Redesigning a nanobody against L-2-amino-thiazoline-4-carboxylic acid hydrolase

Target, L-2-amino-thiazoline-4-carboxylic acid hydrolase from Chloroflexota: MADPTPDDVTPADTTSVPPRIEDDRRPITLLQQRGIEAEVLIPFIRRLEAEMGRERAHAVAREVIEEIARQQGRHVSEALGRTDIEGFTHVKESWGGAGGDLTIQTLRQDGEQLDFNVVGCRFAEMYRRMGAEDLGFILSCQRDFSLSEGYSTDLHLERTQTIMQGAPYCDFRYRLARQTDVSEDARAAEATEANGDTPPDGKRD

Starting nanobody, numbered sequentially along its chain: QLQLVESGGGLVQAGGSMRLSCAASRNFDDEVMGWHRQAPGKQRELVAKIFLGLTIYADSVKGRFTISRDNTKNTVYLQMNSLKVEDTAVYYCAAENLYYRKDYWGQGTQVTVSS

Computed backbone of the complex, before any changes:
């Protein structure tokens, strides 16, 4: 049994040792993370469509994504120590990464409302390129409702259209219905009652 | 893993000022960065947090302490003015990622405020 003792090292080995990741995780953008997820989830969900039908497969996927997004919203709220609009505004600013993965036009922002349009979305471009805009809506856009709910049960999102669905823009309309800080919420509610007999209604629905 | 190293602590007279630094081993654009402190015999408490343009301060330090960040140096600062003896503690830099549940902590730096 000859033990080969070659001192010849194959040059040009392009499959050499990959970078060690023992100490730190390489940061990636949210878009990159969704792309990695999509490479696995899309073919997996397409197989489930074949096994149980499209409607049932999508319902399962939707339920899973909603649970994940709700937990993430709760985590974000806990990490920031906030449940208000100002805190959430910084969270949504992180969605686009440093490279402008989202193009946003802010319409209104105060302590009760956050209104903006997304007029450019690289997430939609990615899923369209993958032939999976229907799944992109479930895996990406539908997170937004549960994310806001997880962040604060009083933070409600209305959104009637998305670029992922073929619209020219996404119409994000967030409304903070009641504050969780009792003293500030109580003061605002008392001021509203003292100022009038009919608050504006129906306008934000 | 994100590594955090604090510096700038030491001894200072009451009413004085001191700046703590927290050097991170990588950028922290997606982390909530913060300072906590622990006085002898007490639980660790939040001092300040920063995420992008959002800052949050404990009531006991509002108006005296300022948290800031320099992304080009991957560093977070805590400027402490009008220091009081009760500010004496070990100060820890901390980070929490918004996308996954992981906290990172520095080893701490001692701040001692003498009367």
């Amino acid at each position: 049994m000859a033990d080969p003792t070659p001192d010849d090292v194959t040059p040009a080995d392009t499959t050499s040792v990959p970078p060690r990741i023992e100490d730190d995780r390489r940061p990636i953008t949210l878009l990159q993370q969704r792309g990695i997820e999509a490479e696995v989830l899309i073919p997996f969900i397409r197989r489930l469509e074949a096994e149980m039908g499209r409607e049932r497969a999508h319902a399962v996927a939707r339920e899973v994504i909603e649970e994940i997004a709700r937990q993430q919203g709760r985590h974000v709220s806990e990490a920031l120590g906030r449940t208000d609009i100002e805190g959430f505004t910084h969270v949504k600013e992180s969605w686009g990464g440093a490279g402008g993965d989202l193009t946003i036009q802010t319409l209104r922002q105060d302590g009760e409302q956050l209104d903006f349009n997304v007029v450019g979305c690289r997430f939609a471009e990615m899923y369209r390129r993958m032939g999976a805009e229907d799944l992109g809506f479930i895996l990406s856009c539908q997170r937004d409702f549960s994310l806001s709910e997880g962040y604060s049960t009083d933070l409600h999102l209305e959104r009637t259209q998305t670029i992922m669905q073929g619209a020219p823009y996404c119409d994000f309309r967030y409304r903070l219905a009641r504050q969780t800080d009792v003293s500030e919420d109580a003061r605002a509610a008392e001021a509203t009652e003292a100022n009038g007999d009919t608050p504006p209604d129906g306008k934000r629905d | 893993q994100l590594q955090l190293v604090e510096s700038g602590g030491g001894l200072v007279q009451a009413g004085g000022s001191m700046r703590l630094s927290c050097a991170a081993s990588r950028n922290f654009d997606d982390e909530v960065m913060g300072w906590h402190r622990q006085a002898p015999g007490k639980q660790r408490e939040l001092v300040a947090k920063i995420f992008l343009g959002l800052t949050i301060y404990a009531d006991s330090v509002k108006g005296r302490f300022t948290i800031s960040r320099d992304n080009t140096k991957n560093t977070v600062y805590l400027q402490m003015n009008s220091l009081k003896v009760e500010d004496t503690a070990v100060y820890y830099c901390a980070a929490e990622n918004l996308y996954y549940r992981k906290d990172y902590w520095g080893q701490g730096t001692q701040v001692t405020v003498s009367s």

Nothing here is measured: all structures and outcomes come from a structure prediction model.

Trial 1. With K to L at position 49, L to H at position 54 and R to L at position 101, does the nanobody bind more tightly than the starting design?

Prediction: No, far less tightly. Originally, binder K49 hydrogen-bonds to the backbone of target A79, binder L54 nestles among target L80, R82, E86 and H90, and binder R101 rests against target H75. The variant cannot be placed reliably, and no single swap can be blamed.

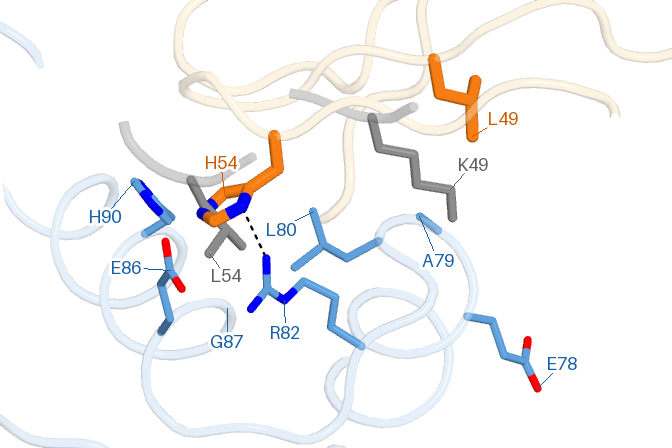
L to H at position 54 and K to L at position 49 (old side chains gray, new orange) near target A79, L80, R82 and H90 (blue). Only one of the repeated predictions is pictured each time, with dashes for its possible hydrogen bonds; the text counts only contacts that most of the models share.

Trial 2. True or false: T to I at position 55 weakens binding.

Prediction: True, it becomes weaker. Binder T55 only grazes target R82, yet isoleucine leaves the pose uncertain. So faint a contact does not explain the loss.

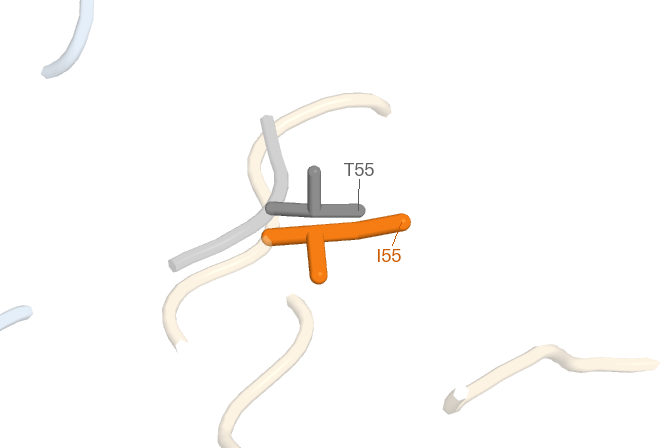
T to I at position 55, with no target residue close enough to draw.

Trial 3. Would D to S at position 103 hurt the binder's grip?

Prediction: No, binding should hold about steady. Neither residue keeps contact with the target. The starting design remains the current lead.

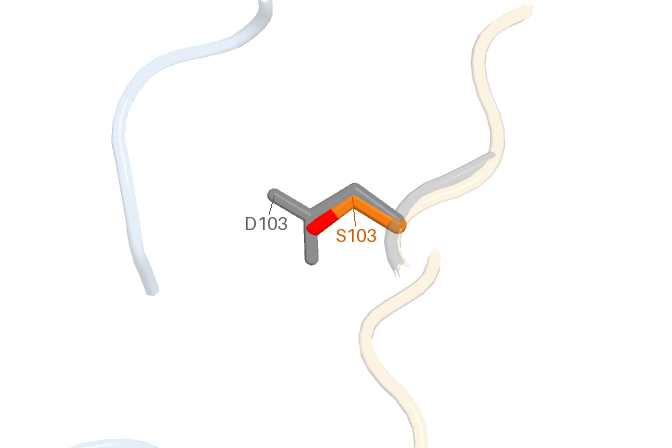
D to S at position 103, the old binder overlaid on the new pose, with no target residue nearby.

Trial 4. Does L to H at position 54 alone give tighter binding than the current lead?

Prediction: No, much weaker binding. Leucine lies against four target residues, and its backbone hydrogen-bonds to target H90. Histidine yields no dependable pose, perhaps because its rigid, polar ring fits poorly between target L80 and H90.

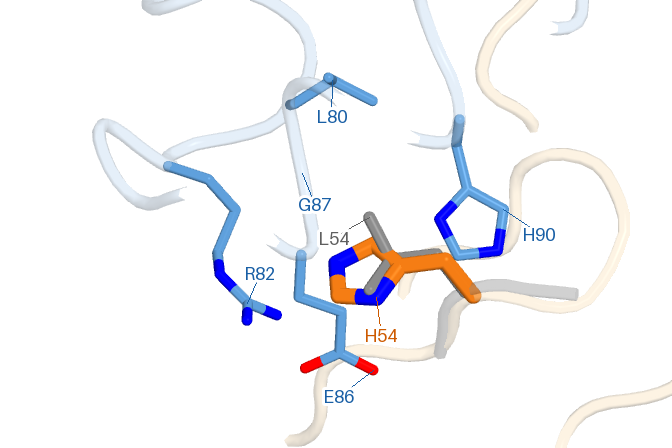
L to H at position 54, overlaid on the earlier pose beside target L80, R82, E86 and H90.

Trial 5. True or false: I to M at position 56 makes a weaker binder.

Prediction: False, it makes a stronger one. Isoleucine touches only target R82, while methionine also reaches target L80, plausibly because it is longer and more flexible. Binder Y99 also gains a hydrogen bond to target S94. This becomes the current lead.

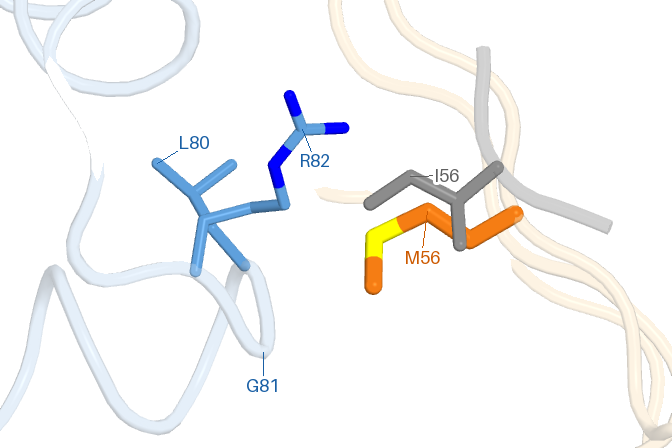
I to M at position 56, beside target L80, G81 and R82.

Trial 6. Would combining L to H at position 54, E to Y at position 96 and R to N at position 101 hurt the grip?

Prediction: Yes, severely. In the current lead, binder E96 lies against target H75 and A79, while binder R101 hydrogen-bonds to target H75 and forms a salt bridge with target E78. The variant has no reliable pose. Histidine at 54 may account for that by itself, so the other swaps cannot be judged.

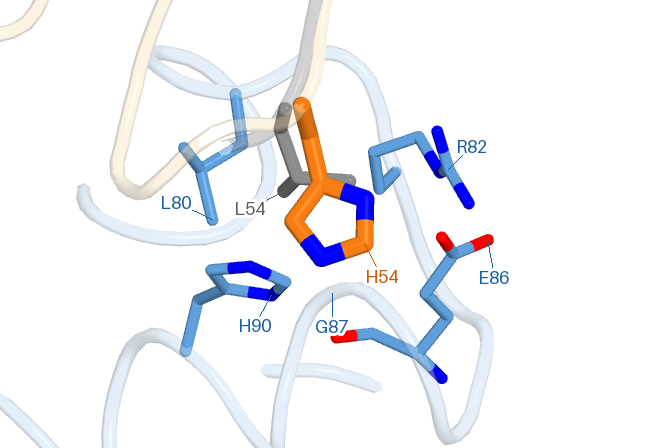
L to H at position 54, laid onto the earlier pose among target L80, R82, E86 and H90.

Trial 7. Does L to G at position 54 tighten binding relative to the current lead?

Prediction: No, it loosens it greatly. Glycine removes the side chain that meets target R82, E86 and H90, and the pose becomes uncertain. Together with the histidine result, this suggests a need for nonpolar bulk of a suitable shape.

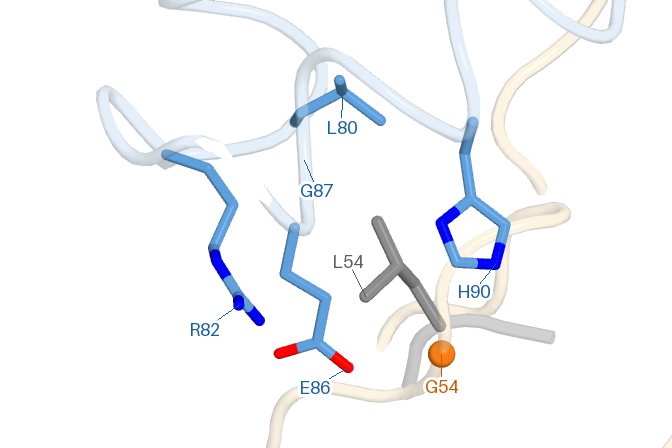
L to G at position 54, laid onto the earlier pose near target R82, E86 and H90.

Trial 8. True or false: R to K at position 26, K to N at position 49 and Y to R at position 100 together weaken binding.

Prediction: True, by a wide margin. Beforehand, binder R26 leans on target P27, binder K49 hydrogen-bonds to the backbone of target A79, and binder Y100 hydrogen-bonds to target Q33 and H75. No trustworthy pose emerges afterward, and the swaps' effects cannot be separated.

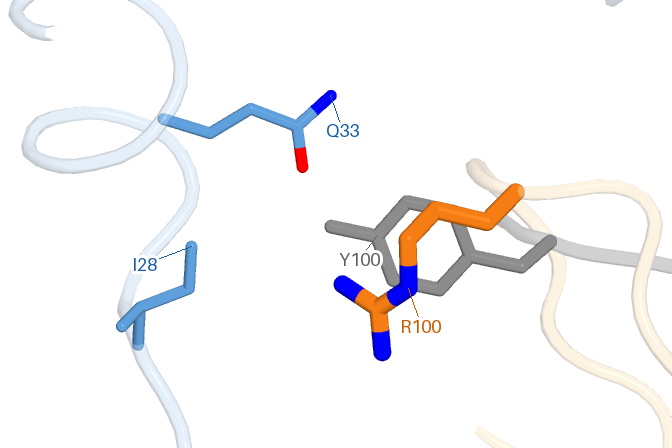
Y to R at position 100, near target I28 and Q33.

Trial 9. Would N to H at position 97 hurt the binder's grip?

Prediction: No, it would improve it. The backbone of binder N97 hydrogen-bonds to target H75, whereas histidine holds no steady contact. The pose shifts: binder L54 and L98 now meet target L80, and binder Y99 trades its bond to target S94 for packing against target V76. The benefit may therefore be indirect, through better nonpolar contact. This becomes the current lead.

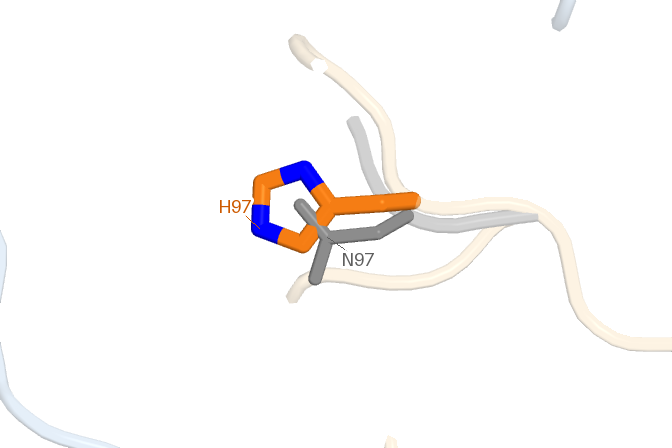
N to H at position 97, the old binder overlaid on the new pose, with no target residue nearby.

Trial 10. With Y to F at position 100, does the variant bind more tightly than the current lead?

Prediction: No, less tightly. Tyrosine hydrogen-bonds to target Q33, while phenylalanine bonds only through its backbone, to target H75. The missing hydroxyl is a likely cause.

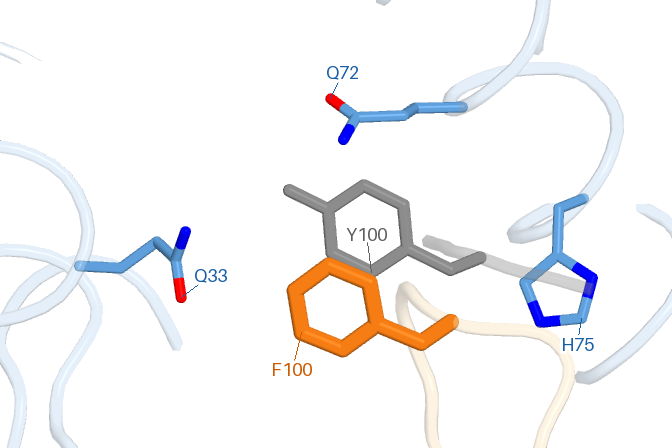
Y to F at position 100, beside target Q33, Q72 and H75.

Trial 11. True or false: Y to F at position 99 makes a weaker binder.

Prediction: True, a far weaker one. Tyrosine sits against target Q72 and V76 and hydrogen-bonds to target W95. Phenylalanine merely brushes target H75 and S94 in a shifted pose, suggesting that the hydroxyl anchors the ring.

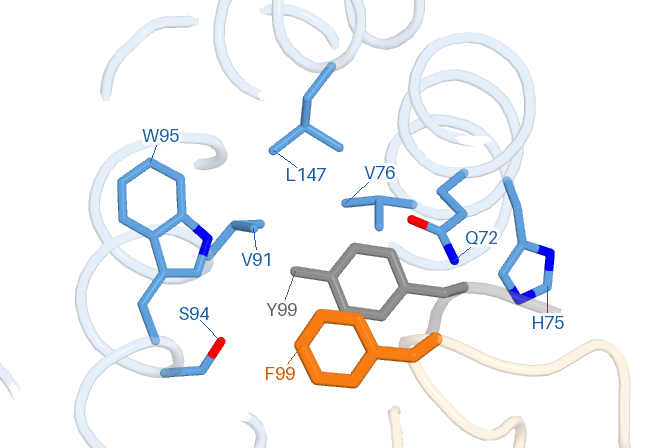
Y to F at position 99, among target Q72, H75, V76, S94 and W95.

Trial 12. Would D to R at position 30 hurt the grip?

Prediction: No, binding should barely change. Aspartate skims target I28, while arginine hydrogen-bonds to that residue's backbone and to target Q33. The pose shifts, and binder N27 meets target P27. The added contacts bring no clear gain, so the current lead stays.

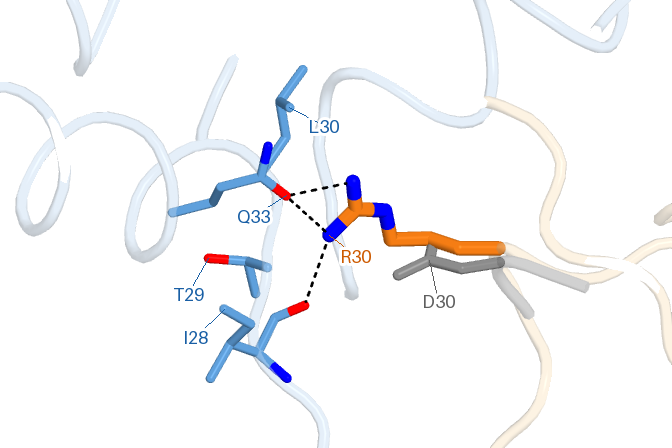
D to R at position 30, near target I28, T29, L30 and Q33.

Trial 13. Does L to Y at position 98 give tighter binding than the current lead?

Prediction: No, far weaker binding. Leucine fits a hydrophobic patch of target V76, L80 and V91. Tyrosine gives no convincing pose and may be too bulky or polar there.

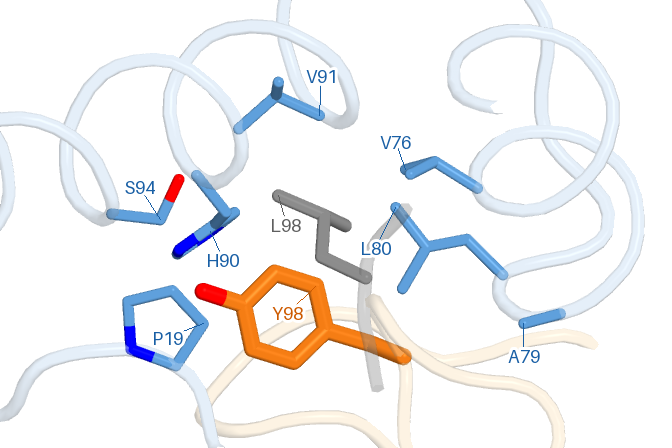
L to Y at position 98, beside target V76, L80 and V91.

Trial 14. True or false: F to I at position 51 weakens binding.

Prediction: True, greatly. Phenylalanine presses against target L80 and H90, while the isoleucine variant cannot be placed with confidence. Both are hydrophobic, so the broad, flat ring probably matters.

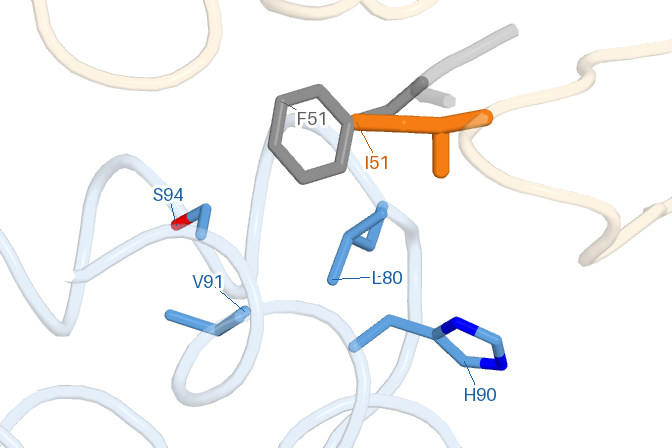
F to I at position 51, near target L80, H90, V91 and S94.

Trial 15. Would E to Y at position 31, R to P at position 101 and D to S at position 103 together hurt the grip?

Prediction: No, they would improve it. Positions 31 and 103 make no lasting contact before or after. Proline gives up arginine's salt bridge to target E78 and only grazes target H75, while binder Q1 gains packing against target D23. These contacts do not clearly explain the gain, and no single swap earns the credit. All three enter the current lead.

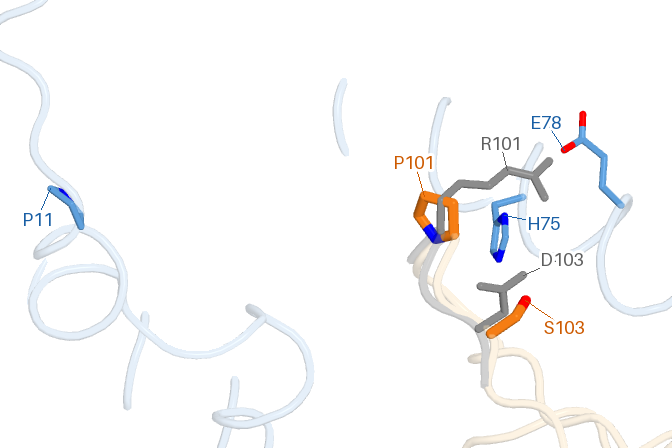
R to P at position 101 and D to S at position 103, with target P11, H75 and E78.

The best design carries Y31, M56, H97, P101 and S103, has a confidently modelled interface, and is predicted to bind far better than the start: QLQLVESGGGLVQAGGSMRLSCAASRNFDDYVMGWHRQAPGKQRELVAKIFLGLTMYADSVKGRFTISRDNTKNTVYLQMNSLKVEDTAVYYCAAEHLYYPKSYWGQGTQVTVSS

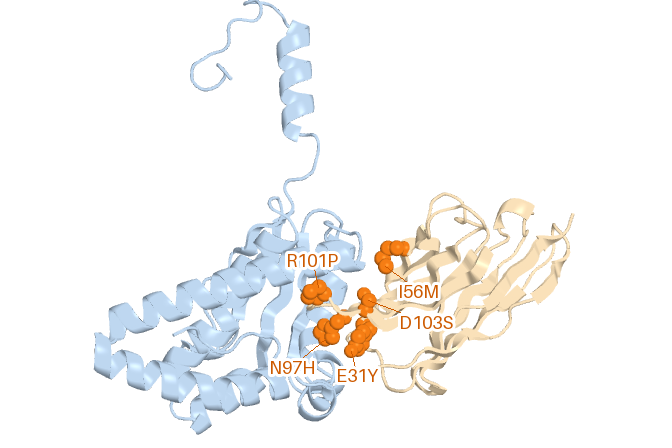
The final complex, target pale blue and binder pale orange, with side chains that differ from the start as orange spheres.

The predictions favor a binder that covers target V76, L80, R82 and H90 with well-fitting nonpolar side chains: an aromatic ring at position 51, leucines at 54 and 98, and methionine at 56. They also favor tyrosines at 99 and 100, apparently for hydrogen bonds to target W95 and, less consistently, Q33. Histidine at 97 seems to help through the overall pose, and in the final design its backbone bonds to target H75.

The predictions argue against histidine or glycine at binder position 54, isoleucine at 51 or 55, tyrosine at 98, and phenylalanine at 99 or 100. The salt bridge to target E78 appears dispensable, and extra hydrogen bonds from binder position 30 offer no clear predicted benefit.